Client: The target is actin-related protein 2/3 complex subunit 3: MPAYHSKVDYESFPTACGCSLLPLKTQIRGPAPPDDGDKDDIVAETISFFRANVLFKNFDVQGGADRTLIYLTLYLQSCMVACEKVANKKEAKTVLYQHAIKSFVCPGDPGWGLGGMFPSASNREESDSFKAYFKQARTELSERLLDVIYGEDGTHNKWWMCFVKRKFMGKELRN

The starting design is a 64-residue minibinder: MSEAFEKMMEGFTPEERELAEEFLKDMETINKILRNRGMKTLTPDEFYEKYKDEFEEFRKEINQ

Predicted starting complex, target first:
Amino acid sequence: MPAYHSKVDYESFPTACGCSLLPLKTQIRGPAPPDDGDKDDIVAETISFFRANVLFKNFDVQGGADRTLIYLTLYLQSCMVACEKVANKKEAKTVLYQHAIKSFVCPGDPGWGLGGMFPSASNREESDSFKAYFKQARTELSERLLDVIYGEDGTHNKWWMCFVKRKFMGKELRN
Amino acid sequence: MSEAFEKMMEGFTPEERELAEEFLKDMETINKILRNRGMKTLTPDEFYEKYKDEFEEFRKEINQ
């Protein structure tokens, strides 16, 4: 059973590598449609359910929105690892931005570490769509994470960083 | 809240109580998932026993 997270009708959005290319509430340039609605976007839902999903350990993919959530949850996990030894928020802002925009693989590329959970890209257009969407989504998630994993005093939020060594579904995202 | 976990919380520092509150928020999120699947939800005692190793590791880390 996937985590309860989204009421967006993911069937009306295109997919890449089995991931729904969902709208985002973002100022980051990219291919995602703008999300002007009142409901949480997929990035907000990723953050809201992260700790529970890591603890729960049981996830059943029922569609493309669940794959997008899984990818972003694993990305969030990798962000926390990247910030584990970055004690101040100002430095973490640069670290997380660089983490979001660095080159990454898509399903089917050499180095893809999640196996067959995600369908491989069938052509370059699909691979490019995956990379463009997730570069945008990763960048937005990284910006929102600063105030989640760091407190008002600019140091780590202990209630979040205590999850840094936990692996969602026993997996980790490789570049 | 059940009596066993609540009594344990009486011995917590303020920081440990905040951790416990966050842990119980995570229980509530998991219980939403369980309810949506038609499964039995967890009490605080059941949740603590299921995730005791995680909770105690978290306590250890916040005290370092």

Where do they meet?

Consultant: The binder's second and third helices cover the target's Phe49, Ala52, Leu55, Phe56, Trp159 and Phe163, with salt bridges to its Arg51, Lys57, Lys158 and Arg166. All structures and outcomes here are computed predictions, not assay results.

Client: Does Met27Leu/Arg35Lys/Asn36Phe/Met39Lys enhance binding?

Consultant: Yes, it is predicted to, and becomes the parent. Of the substituted residues, only Lys39 makes steady contact, with the target's Met1. The binder's Glu18 also gains a hydrogen bond to target Trp159. No single substitution can take the credit.

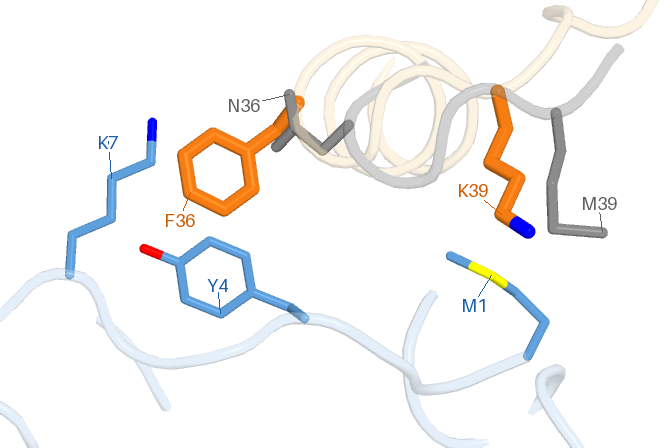
Asn36Phe and Met39Lys near target Met1, Tyr4 and Lys7, with old side chains gray, new ones orange and target residues blue. Each close-up shows one of several predicted models, with close polar atoms joined by dashes; only those that persist from model to model count as bonds in the text.

Client: What's the binding outcome of Met8His?

Consultant: A predicted improvement, so it is carried forward. Neither side chain at this first-helix position steadily touches the target, leaving the gain unexplained.

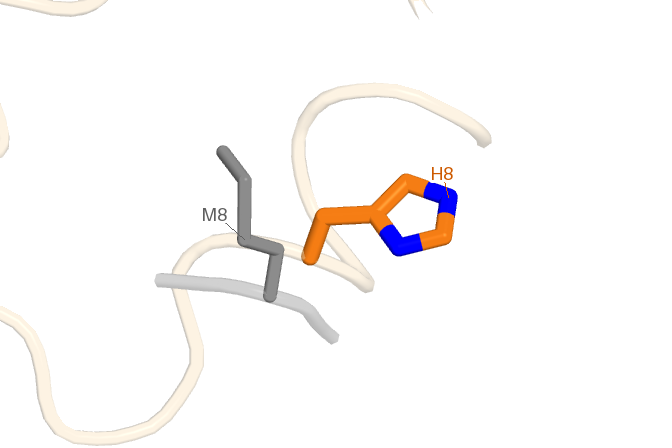
Met8His, with no target residue close enough to draw.

Client: Is Arg37Asp/Glu54Leu/Phe58Tyr expected to increase affinity?

Consultant: No; a large decrease is expected, with no reliable placement. In the parent, Arg37 hydrogen-bonds to the target's Ala3 backbone, Glu54 pairs with its Lys57 and Arg166, and Phe58 lies against its Cys162 and Phe163. Altered charges or the added hydroxyl could be responsible.

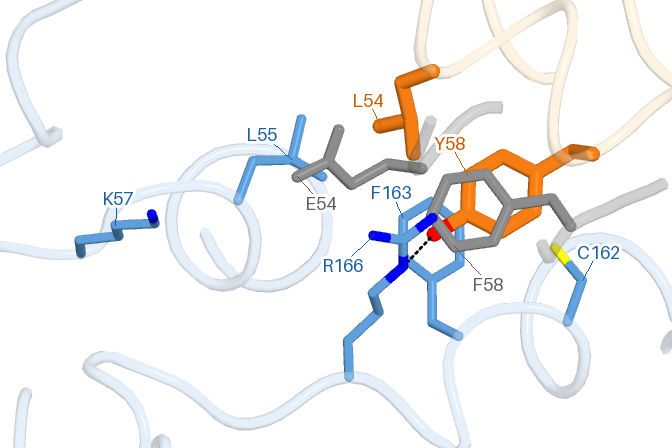
Phe58Tyr and Glu54Leu near target Leu55, Lys57, Phe163 and Arg166.

Client: Does Phe5Met/Asp26Ile/Phe47Leu weaken or strengthen the association?

Consultant: It strengthens it in the model, giving a new parent. Asp26 formed a salt bridge with target Arg51; Ile26 rests against that arginine and also target Ala52 and Phe163. A nonpolar side chain plausibly suits this patch, though Met5 and Leu47, without steady contacts, may contribute.

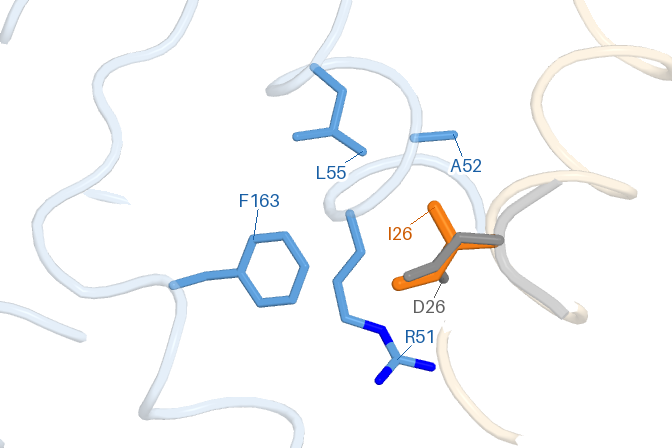
Asp26Ile among target Arg51, Ala52, Leu55 and Phe163.

Client: How would Ile30Leu/Ile33Val/Arg37His/Glu61Pro fare against that parent?

Consultant: Likely far worse, with no dependable docking. The isoleucines cover target Phe56, and Glu61 pairs with target Arg166. The parent's Arg37 now reaches the target's Tyr4, Phe59, Gln62, Asp60 backbone and Asp66 carboxylate. Histidine may fall short, and proline may disrupt the third helix.

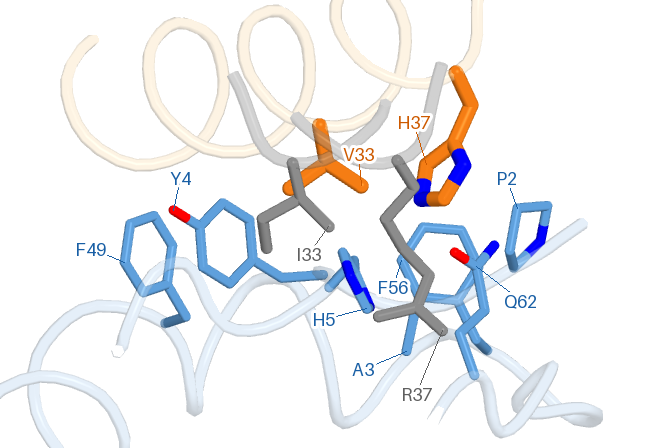
Arg37His and Ile33Val near target Tyr4, Phe49, Phe56 and Gln62.

Client: Does Phe36Asn enhance binding?

Consultant: No, it sharply reduces predicted binding, leaving the complex unresolved. In the current parent, Phe36 nestles against target Tyr4 and Phe49, with a backbone hydrogen bond to target Lys7. Small, polar asparagine presumably cannot replace that aromatic packing.

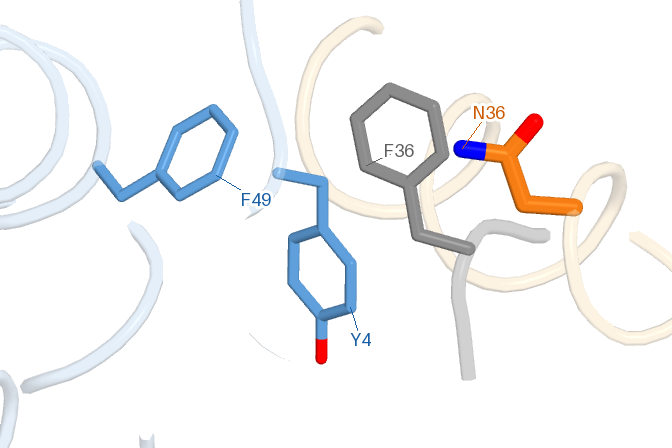
Phe36Asn laid onto the parent's pose, beside target Tyr4 and Phe49.

Client: What's the outcome of Ile26Val?

Consultant: No meaningful shift is predicted, so Ile26 stays. Valine keeps target Arg51 and Ala52 but loses Phe163, while binder Glu54 regains a salt bridge to target Arg166. A slightly smaller nonpolar residue seems tolerated.

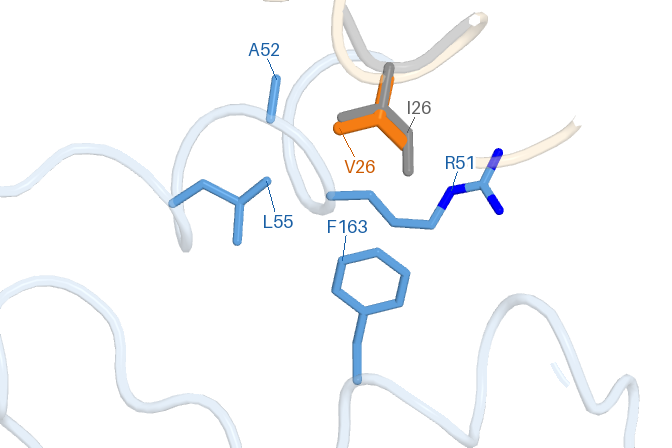
Ile26Val near target Arg51, Ala52, Leu55 and Phe163.

Client: Is Glu15Pro/Arg37Leu/Glu54Tyr expected to increase affinity?

Consultant: No; a steep decrease is expected, without a credible arrangement. It removes the charges that Glu15 and Arg37 offer to target Lys158 and Asp66, respectively, and enlarges the residue beside target Leu55. Any of these might hurt.

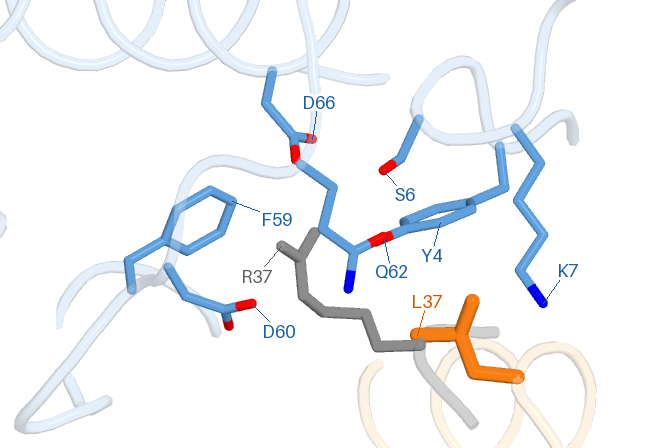
Arg37Leu laid onto the parent's pose, near target Tyr4, Asp60 and Asp66.

Client: Does Ile30Ser/Lys39Arg/Phe58Ala/Glu61Asp weaken or strengthen the association?

Consultant: It weakens it greatly in the prediction, and the binder's position becomes uncertain. Ile30 covers target Ala52 and Phe56, and Phe58 covers target Cys162 and Phe163. Shrinking both probably strips away nonpolar packing, though the other substitutions may matter too.

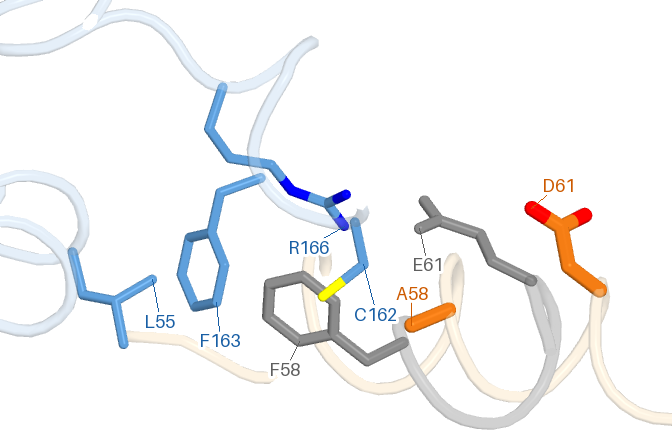
Phe58Ala and Glu61Asp laid onto the parent's pose, near target Cys162, Phe163 and Arg166.

Client: How would Glu22Trp/Ile26Tyr/Glu57Tyr fare?

Consultant: Likely far worse than the parent, with no convincing fit. Glu22 can no longer pair with target Arg51, and large rings at 22 and 26 may crowd that area. Glu57 only grazes the target to begin with.

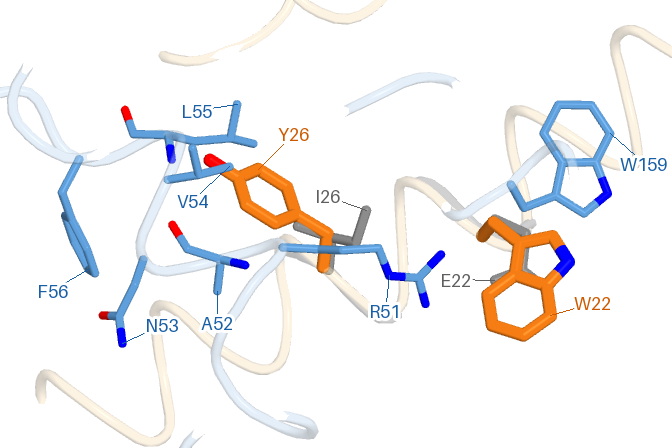
Ile26Tyr and Glu22Trp laid onto the parent's pose, near target Arg51, Ala52 and Trp159.

Client: Does Glu18Ile/Leu19Ile/Ile26Thr/Arg37Gln enhance binding?

Consultant: No, predicted binding falls heavily, and no trustworthy complex emerges. Glu18 and Leu19 both contact target Trp159, and isoleucine cannot supply the glutamate's hydrogen bond. Threonine adds polarity beside target Ala52, while glutamine lacks the charge for target Asp66. Their effects cannot be separated.

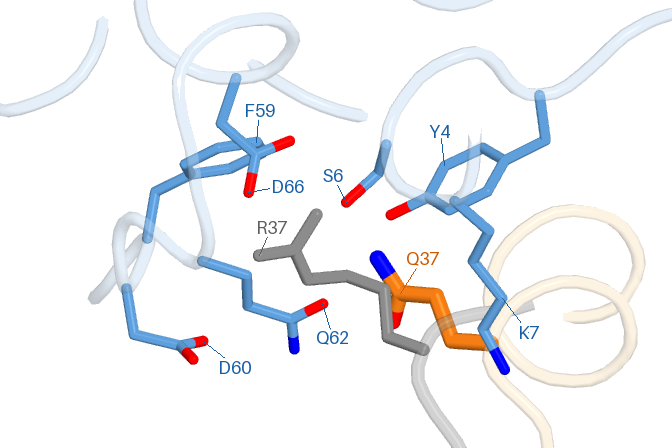
Arg37Gln laid onto the parent's pose, near target Tyr4, Gln62 and Asp66.

Client: What's the outcome of Leu34Met?

Consultant: No meaningful shift in the model, so Leu34 remains. Both side chains lean on target Phe56, which apparently accepts either. Binder Lys39 gains a salt bridge to target Asp60 without evident benefit.

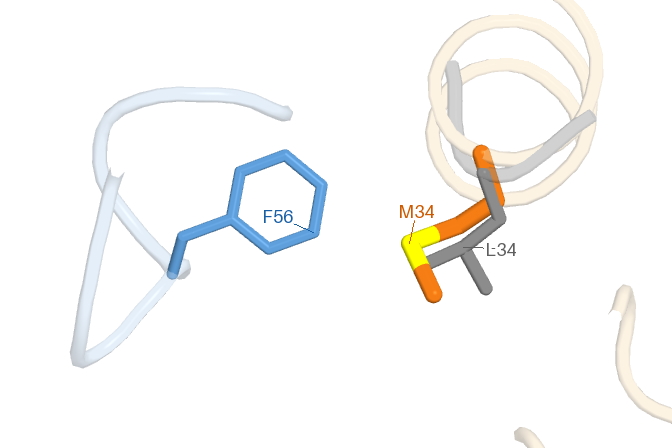
Leu34Met beside target Phe56.

Client: Is Lys32Pro/Ile33Val/Glu61Ser/Ile62Val expected to increase affinity?

Consultant: No; a large decrease is expected, and the binder shifts. Residue 33 leaves target Phe49 and Phe56 for Tyr4, Ser61 trades a salt bridge with target Arg166 for a hydrogen bond, and binder Glu15 loses target Lys158 and Trp159. Proline may distort the second helix.

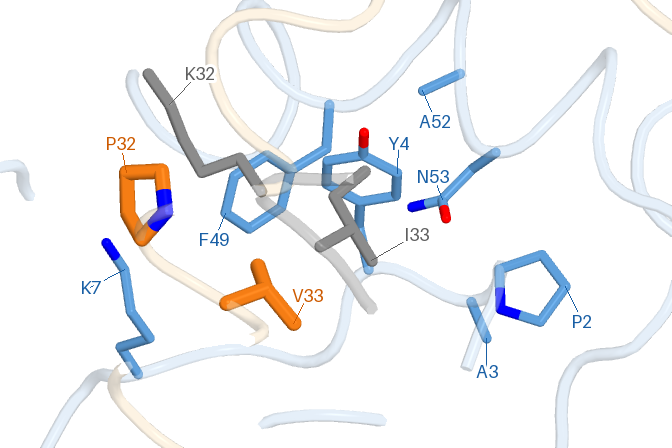
Ile33Val and Lys32Pro near target Tyr4, Lys7 and Phe49.

Client: Does Tyr51Arg weaken or strengthen the association?

Consultant: It weakens it greatly, by prediction. The arginine still touches target Leu55 and adds a hydrogen bond to its backbone, but binder Phe23 loses contact with that leucine. The tyrosine ring may support the nonpolar packing there.

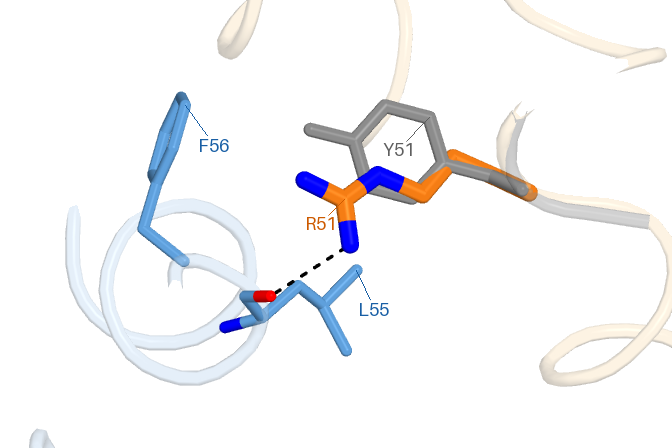
Tyr51Arg near target Leu55 and Phe56.

Client: How would Arg37Asn fare?

Consultant: Likely far worse than the parent. Asparagine merely brushes the target's N-terminus, losing the salt bridge to its Asp66 and the hydrogen bond to its Asp60 backbone. Binder Ile30 and Leu34 also lose packing. This lone substitution suggests that arginine's reach and charge matter.

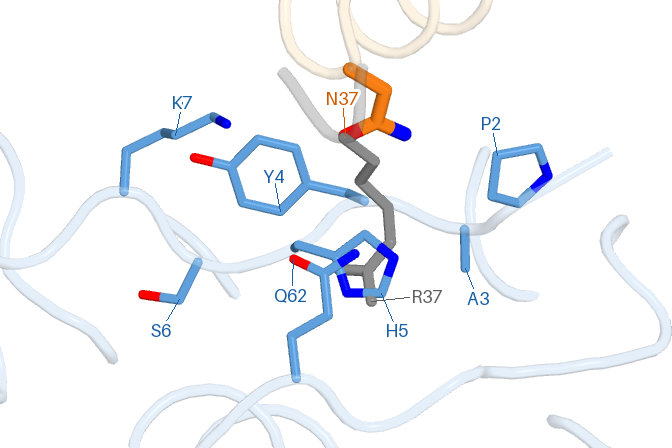
Arg37Asn near target Pro2, Ala3, Tyr4 and His5.

Client: Does Leu19Tyr/Glu22Met/Ile26Val/Ile30Met enhance binding?

Consultant: No, it greatly reduces modelled binding, and the binder moves. Residues 15, 18, 19 and 22 all lose packing against target Trp159, and Met22 cannot pair with target Arg51. Val26 was tolerated alone, so suspicion falls on the others or the combination.

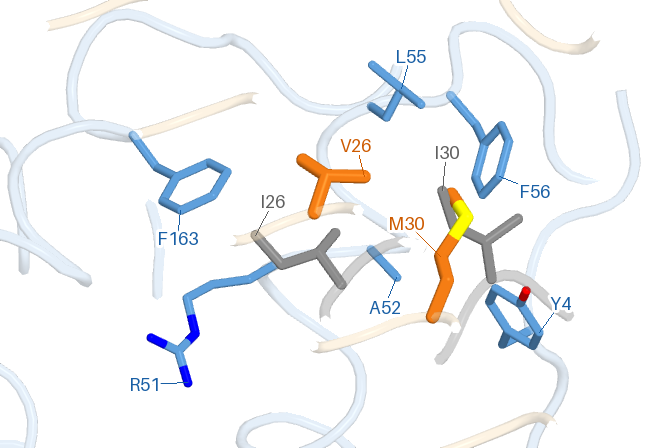
Ile30Met and Ile26Val near target Tyr4, Ala52, Phe56 and Phe163.

Client: What's the outcome of Phe23Leu/Arg37Phe/Phe58His?

Consultant: A large predicted reduction, with no clear binding geometry. Losing Arg37 might suffice, but the mutant also shrinks the ring beside target Leu55 to a leucine and puts a more polar ring beside target Phe163.

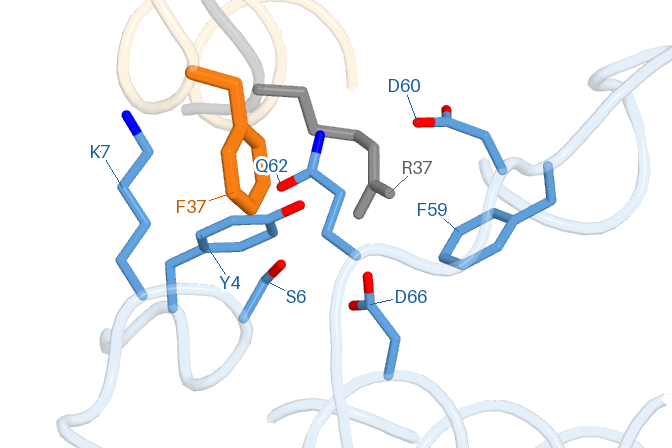
Arg37Phe laid onto the parent's pose, near target Tyr4, Phe59 and Asp66.

Client: Is Ile30Pro/Lys39Arg/Phe58Tyr/Glu61Asp expected to increase affinity?

Consultant: No; a large decrease is expected, and the model cannot place it securely. Proline may kink the helix where Ile30 meets target Ala52 and Phe56. Tyr58 adds a hydroxyl near target Phe163, and the shorter Asp61 may miss target Arg166.

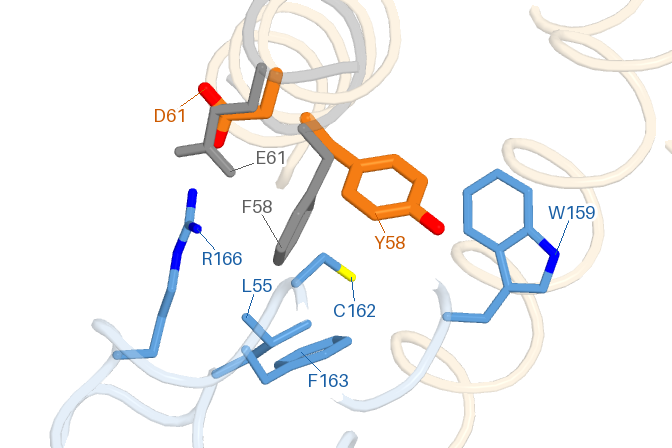
Phe58Tyr and Glu61Asp laid onto the parent's pose, near target Cys162, Phe163 and Arg166.

Client: Which design is best overall?

Consultant: The parent carrying Phe5Met/Met8His/Asp26Ile/Met27Leu/Arg35Lys/Asn36Phe/Met39Lys/Phe47Leu, predicted to be far better than the start, with a confidently modelled interface: MSEAMEKHMEGFTPEERELAEEFLKILETINKILKFRGKKTLTPDELYEKYKDEFEEFRKEINQ

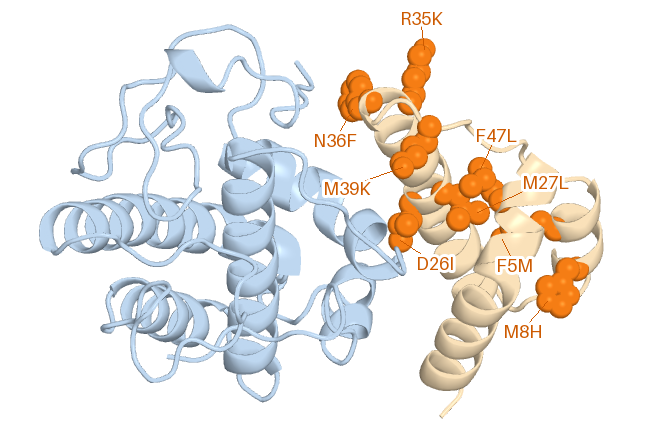
The final complex, target pale blue and binder pale orange, with side chains that differ from the start as orange spheres.

Client: What does this target want from a binder?

Consultant: The predictions favor a nonpolar stripe along the second helix, with charged partners at its edges. Single substitutions give the firmest support: aromatic Phe36 against target Tyr4 and Phe49, long, positive Arg37 reaching target Asp66, and Tyr51 against target Leu55. Position 26 takes isoleucine or valine beside target Ala52, and position 34 takes leucine or methionine on target Phe56. His8 is favored for reasons the contacts don't reveal.

Combined mutants suggest, less directly, keeping Ile30 and Ile33 on target Phe56, Phe58 on target Phe163, and Glu18 and Leu19 on target Trp159, with Glu15, Glu22 and Glu61 facing target Lys158, Arg51 and Arg166, respectively. The predictions disfavor asparagine at 36 or 37 and arginine at 51, and probably also helix prolines, bulky rings at 22 and 26, and small or polar residues at 30 and 58.